# Covering the first helix and the R56–K64 stretch of a Lar family protein

The target is a restriction alleviation protein of the Lar family, from Clostridium. The binder covers two neighboring parts of its surface. One is the first helix, where I4, I7 and A11 offer a greasy face with K8 and S12 beside it. The other is the stretch from R56 to I63, which begins with two arginines, R56 and R58, on either side of V57. A binder here needs hydrophobic side chains for the helix and something to answer the positive charge of the arginines.

Target sequence: MIWIECIKSIASTGKAGKCPYCGNINTDYAHVKVDNENGYLDVWCNECKKMGHISRVRINKEIKNVINLDEVHKVIPKYEITY

The starting binder is a 64-residue miniprotein. F4, F8 and L12 on its first helix pack against the target's helix, and D9 forms a salt bridge with K8. On its strands, E42 and E44 pair with R56 and R58, while V57 and F59 run alongside the same arginines.

Starting binder: NMSFDEIFDKALELAEKAFEEKATYYIPSDEGEARVEYKDGEVELYLKNKKNKQPLVLFFPFSQ

A model of the two together, with the target as the first chain:
Amino acid sequence: MIWIECIKSIASTGKAGKCPYCGNINTDYAHVKVDNENGYLDVWCNECKKMGHISRVRINKEIKNVINLDEVHKVIPKYEITY
Amino acid sequence: NMSFDEIFDKALELAEKAFEEKATYYIPSDEGEARVEYKDGEVELYLKNKKNKQPLVLFFPFSQ
Repeated sequence: MIWIECIKSIASTGKAGKCPYCGNINTDYAHVKVDNENGYLDVWCNECKKMGHISRVRINKEIKNVINLDEVHKVIPKYEITY
Repeated sequence: NMSFDEIFDKALELAEKAFEEKATYYIPSDEGEARVEYKDGEVELYLKNKKNKQPLVLFFPFSQ
């Protein structure tokens, strides 16, 4: 998975870090809550307009940058999903 | 002793093996810990960084 360094960066620092394609730090992410304890994670680069998608993650009280499904269209860009 | 990035990398390396063997792996370190566990057709990666205190839990669906 090409986005794995971004996932590690989120877990260790709370920031998505460098884009795996261009190395630019103009990246962001969001955890999307699907139910009480489950959701998914999108991470993207605004320079390349590419996105990584982690189809299932645990959502807990301590996770920051969590949005509801009805907020996705406001927060998450429609970039090219890559794996 | 492994850094958190190394713990993460090792956990990812073990995820496919945990799925195939229906097994659990535990990776202890001074910097954090990871557990890789087969559950009901998927693999749960539990990752905790001592610096963040926030556990990260990922699920890998290997079934198709």

Structures and outcomes here are computed, not measured: each verdict reflects how a structure prediction model rated the modelled interface. Every round is compared with the running best.

## Round 1: E42Q

The change is E42Q, on the binder's third strand, and it ranks far higher than the starting design. E42 forms a salt bridge with the target's R56; Q42 replaces it with a hydrogen bond. Elsewhere, the binder's F62 now packs on M1 and I54 and pairs backbone to backbone with S55, while F8 loses its contact with I4. The swap at 42 gives up a charge pair, so the new F62 contacts may explain more of the gain. E42Q is carried forward.

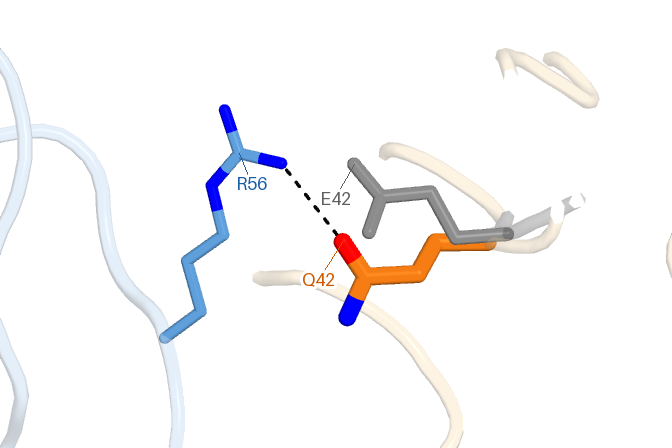
E42Q beside the target's R56, with the old side chain in gray, the new one in orange and the target in blue. Throughout, dashed lines are the polar contacts of just the one model drawn; the text goes by what most predictions agree on, which may be fewer bonds.

## Round 2: Q42M

The same position changes again, this time to methionine, and the design ranks far lower. Q42 hydrogen-bonds to R56; with M42 the model no longer settles on a trustworthy placement, so there are no new contacts to read. A likely factor is that methionine's side chain is nonpolar and cannot replace that hydrogen bond. The running best keeps Q42.

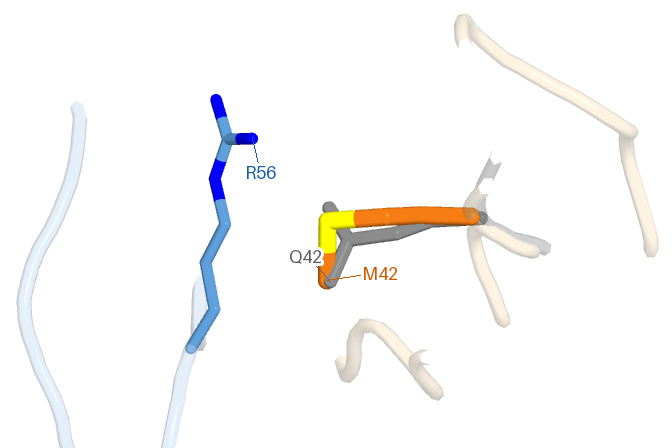
Q42M, shown with the target's R56.

## Round 3: K48R + Q54N

One change is on strand 3 and the other on strand 4. Together they rank far lower, and the binder's predicted position becomes uncertain. Before the change, K48 has no steady contact with the target and Q54 packs on E62. Both swaps keep the general character of the side chain, positive at 48 and polar at 54, so the contacts do not explain the fall, nor do they show which change matters. Neither is kept.

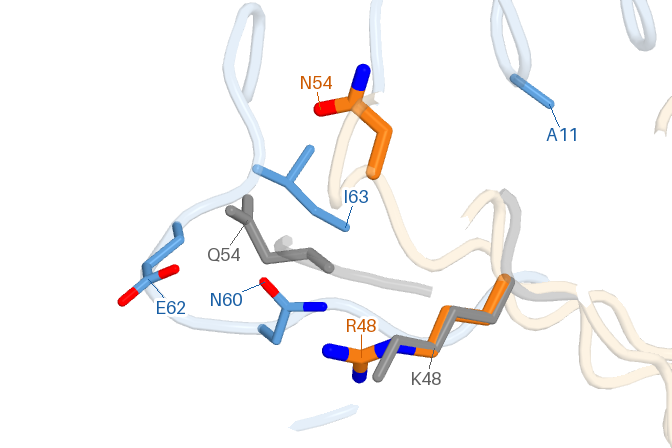
K48R and Q54N laid onto the earlier design's pose, near the target's A11, N60, E62 and I63.

## Round 4: D9Q + N52K + P61V

This round changes the first helix and two loop positions, and it ranks far lower, again without a dependable pose. D9 holds a salt bridge with K8, though it also sits near the like-charged E5. The side chain of N52 hydrogen-bonds to the backbone of A11, and P61 only grazes S55. Glutamine is neutral, so losing the charge pair with K8 may contribute, but the three changes cannot be separated. The running best is unchanged.

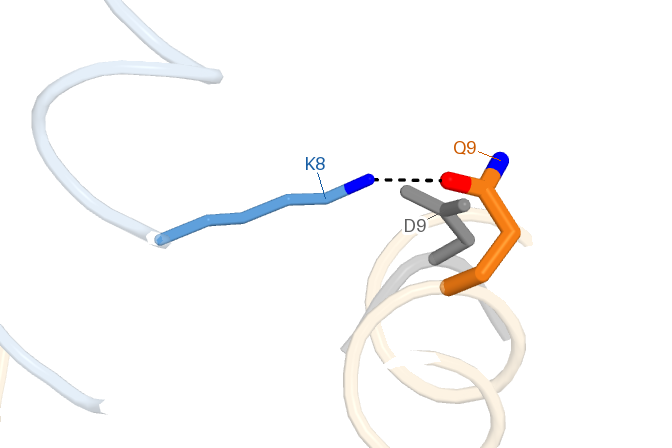
D9Q, shown with the target's K8.

## Round 5: E44Q + F62L

Here a strand glutamate becomes glutamine and a loop phenylalanine becomes leucine. The pair ranks far lower, although the interface can still be read. E44's salt bridge with R58 becomes a hydrogen bond from Q44. L62 keeps the packing on M1 and I54 and the backbone bonds to S55, but loses I4, which F8 picks up instead. The weaker answer to R58's charge may play a part, yet so much contact survives that the size of the drop is not fully explained. Both changes are dropped.

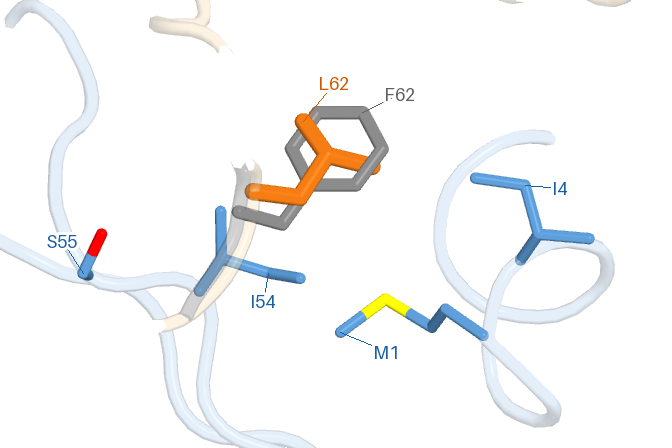
F62L, shown with the target's M1, I4, I54 and S55.

## Round 6: V57G

A single change on strand 4 removes a side chain, and the design ranks far lower. V57 pairs backbone to backbone with the target's R58 and also packs on it. With G57 the model has no settled pose. Glycine has no side chain to pack with, which probably costs something on this background. V57 stays for now.

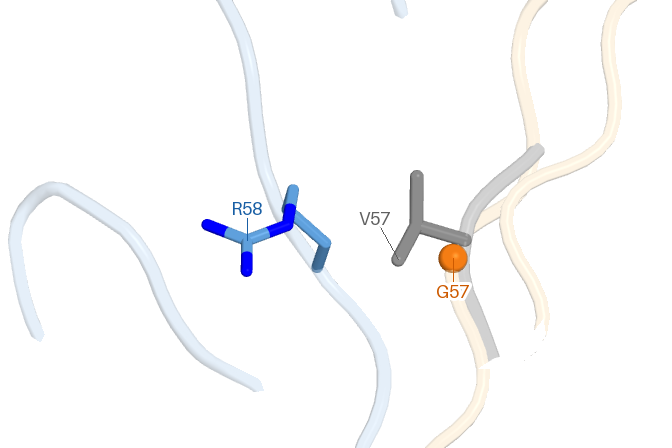
V57G, shown with the target's R58.

## Round 7: L58I + F59W

Two neighboring hydrophobic residues on strand 4 are swapped for other hydrophobic ones, and the result ranks far lower. L58 packs on the target's V57. F59 pairs with the backbone of R56 and packs on R56, V57 and R58. The new version has no reliable placement. Since both positions stay hydrophobic, and 59 stays aromatic, the contacts give no clear reason, and the two effects cannot be told apart. The running best stands.

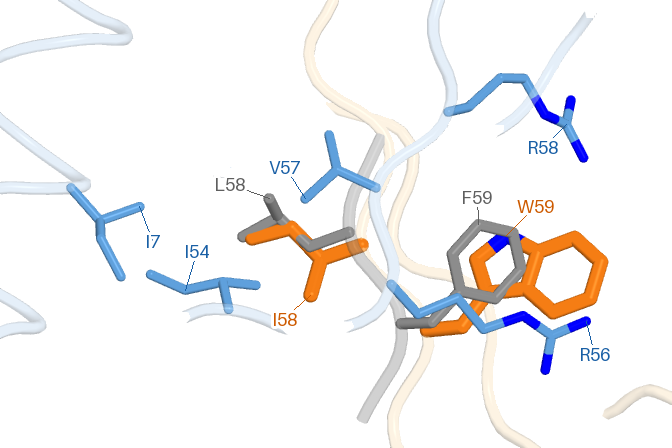
L58I and F59W, shown with the target's I7, I54, R56, V57 and R58.

## Round 8: E44V

E44 is changed alone, to valine, and the design ranks far lower. The salt bridge between E44 and R58 has no counterpart in the new version, whose pose is not confident. Valine carries no charge, so R58 probably loses its partner. E44 remains.

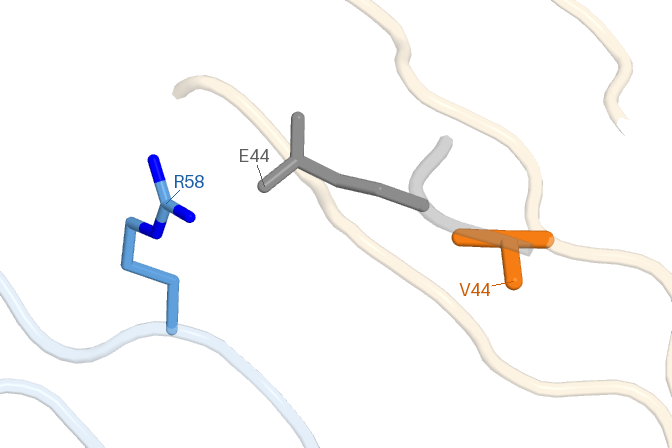
E44V, shown with the target's R58.

## Round 9: Q54N + P55V + V57G

Three changes fall close together on strand 4, and this time the design ranks far higher. Q54 packs on E62; N54 instead hydrogen-bonds to the backbone of A11 and to K64. P55 merely grazes N60, whereas V55 packs on E62 and I63. G57 keeps the backbone pairing with R58 but loses V57's packing. Among unchanged residues, Y46 now packs on R58 and hydrogen-bonds to N60, and F8 regains I4. In exchange, N52 loses its bond to A11, and F62 lets go of M1 and I54.

The new polar and hydrophobic contacts at 54 and 55 plausibly help, but the credit belongs to the set. V57G ranked far lower alone, and Q54N did so alongside K48R. All three are carried forward.

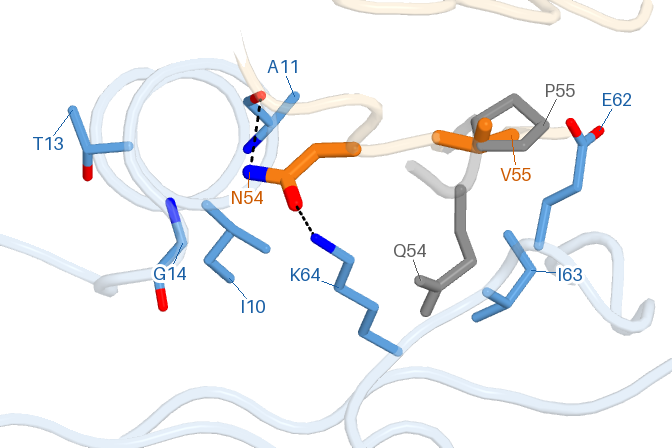
Q54N and P55V, with the old binder laid onto the new pose, near the target's I10, A11, T13, G14, E62, I63 and K64.

## Round 10: K22R + K39E

One loop change and one strand 2 change together rank about level with the running best. Neither K22 nor R22 has a steady contact with the target. K39 has none either, and E39 just grazes R58. With so little touching the target, a flat result is unsurprising. Neither change is kept.

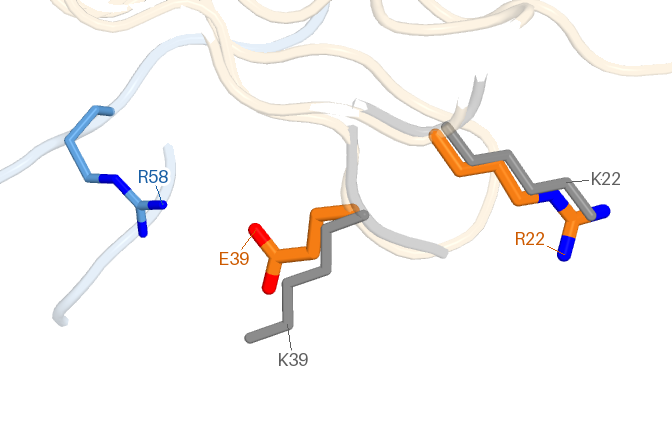
K22R and K39E, shown with the target's R58.

## Round 11: K48R + P61K

K48R returns, now with a loop change at 61, and the pair ranks higher. On this background K48 already forms a salt bridge with E62, and R48 keeps it. Position 61 has no steady contact before or after, while F59 loses its backbone pairing with R56. The contacts therefore do not account for the improvement, and the two changes share the credit. Both are carried forward.

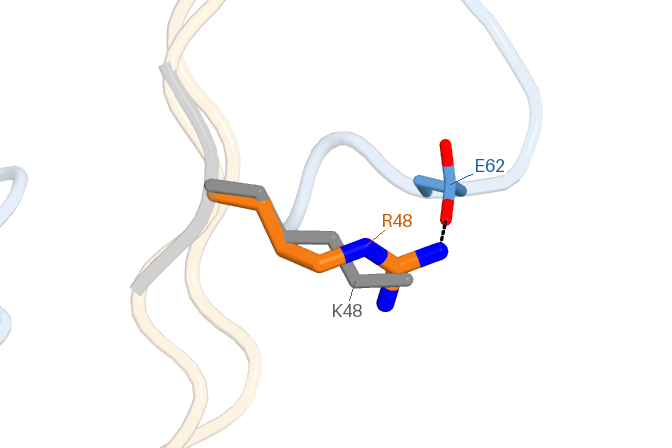
K48R, shown with the target's E62.

## Round 12: D5S + Q42M + L56Y

This round touches the first helix and two strands, and it ranks far lower. D5 packs on K8, while S5 hardly reaches it. Position 42 only grazes R56 both before and after. L56 packs on A11; Y56 adds H31 and I63, with a hydrogen bond to H31. Backbone bonds also appear from V55 to N60 and between F59 and R56. Against these gains, F8 loses I4 and I7, and Y46 no longer packs on R58. The bulkier tyrosine may win its contacts at the expense of F8's, though D5S could contribute. The running best is unchanged.

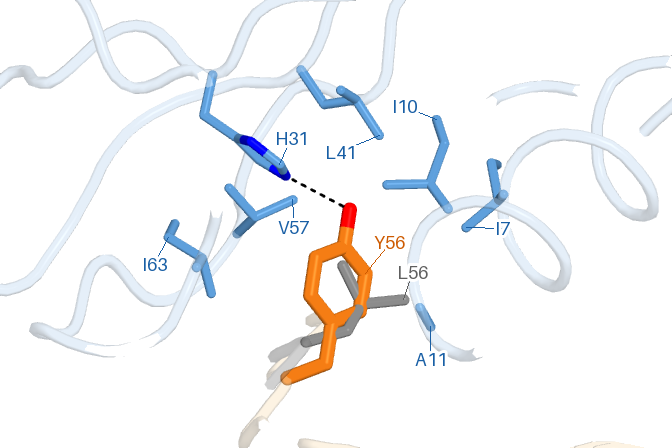
L56Y, shown with the target's I7, I10, A11, H31, L41, V57 and I63.

## Round 13: Q42M

Methionine at 42 is tried alone, and it ranks about the same as the running best. Both Q42 and M42 only brush against R56. In round 2 glutamine had a hydrogen bond to lose; here it does not, which probably explains the milder result. It also suggests that Q42M was not the main problem in round 12. Q42 stays.

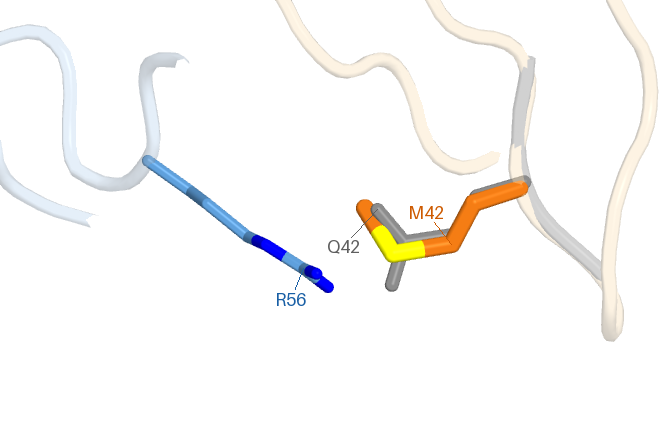
Q42M on the newer background, shown with the target's R56.

## Round 14: E16R + K39E + E44L

These three changes together leave the ranking about level. Position 16 has no steady contact either way. E44's salt bridge with R58 gives way to packing by L44, while E39 forms a new salt bridge with R58. N54 loses its hydrogen bond to the backbone of A11 and its packing there, and F59 regains its pairing with R56. The charge at 39 may be standing in for the one lost at 44. None of the three is adopted.

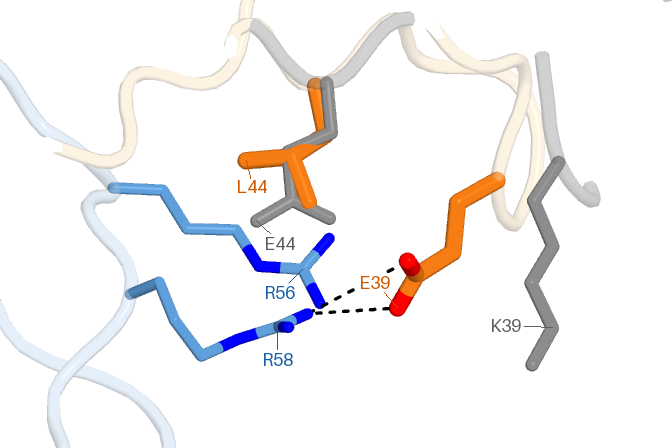
K39E and E44L, shown with the target's R56 and R58.

## Round 15: K22R

This loop change, now alone, ranks about the same. Neither lysine nor arginine at 22 has a steady contact with the target, and the positive charge is unchanged. K22 stays.

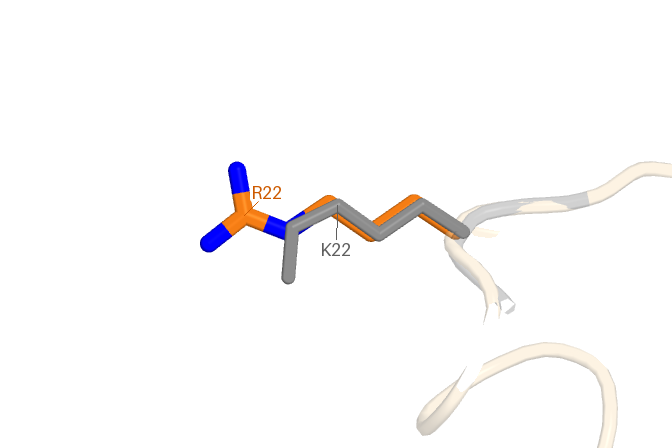
K22R, with no target residue close enough to be drawn.

## Round 16: F8L + N49D

The last round alters the first helix and strand 3, and it ranks far lower, with no confident placement. F8 packs on I4, I7 and K8. The side chain of N49 hydrogen-bonds to the backbone of A11 and S12. Leucine is smaller and lacks the aromatic ring, so weaker packing on the helix is one possible cause, but N49D may matter as much. Neither change is kept.

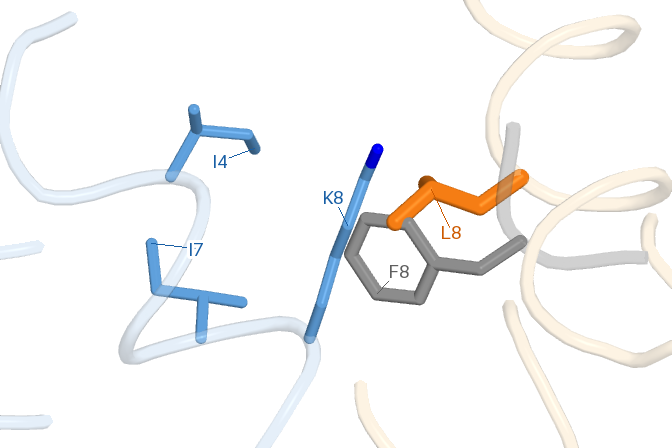
F8L, shown with the target's I4, I7 and K8.

## The final design

The best design is the one from round 11, which carries E42Q + K48R + Q54N + P55V + V57G + P61K. It ranks far higher than the start, and its modelled interface is confident. Whether it binds in reality is unknown.

Final binder: NMSFDEIFDKALELAEKAFEEKATYYIPSDEGEARVEYKDGQVELYLRNKKNKNVLGLFFKFSQ

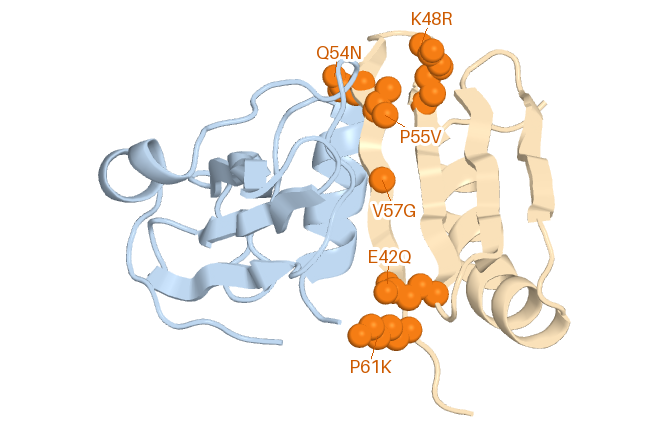
The whole final complex, with the target in pale blue, the binder in pale orange and the side chains that differ from the start as orange spheres.

## What this target wants from a binder

The predictions favor a hydrophobic grip on the target's first helix. In the final model F4, F8 and L12 supply it, with L56 adding to the packing on A11. Leucine at 8 and tyrosine at 56 each appear only in rounds that fall, though always with other changes. Beside this patch, K8 favors a negative partner such as D9, again with some doubt, because D9Q was never tried alone.

R58 wants a negative charge nearby. E44 provides it, and valine there is predicted to be costly. Leucine is tolerated when E39 supplies a charge instead. Position 42 is more forgiving: glutamine is the safe choice, and methionine costs little once the hydrogen bond to R56 is gone.

Around A11 and E62 to K64, the best model combines polar side chains at N49, N52 and N54, a small hydrophobic one at V55 and a positive one at R48. Glycine at 57 looks acceptable only in company with N54 and V55, so these three are best treated as a unit. F59, packed along R56 to R58, is best left alone until its swap to tryptophan is tested separately.

Changes at 22 make no visible difference, since that position does not reach the target. The main things to avoid are removing the charge opposite R58 without a replacement, and gaining contacts at one position while loosening F8's hold on the helix.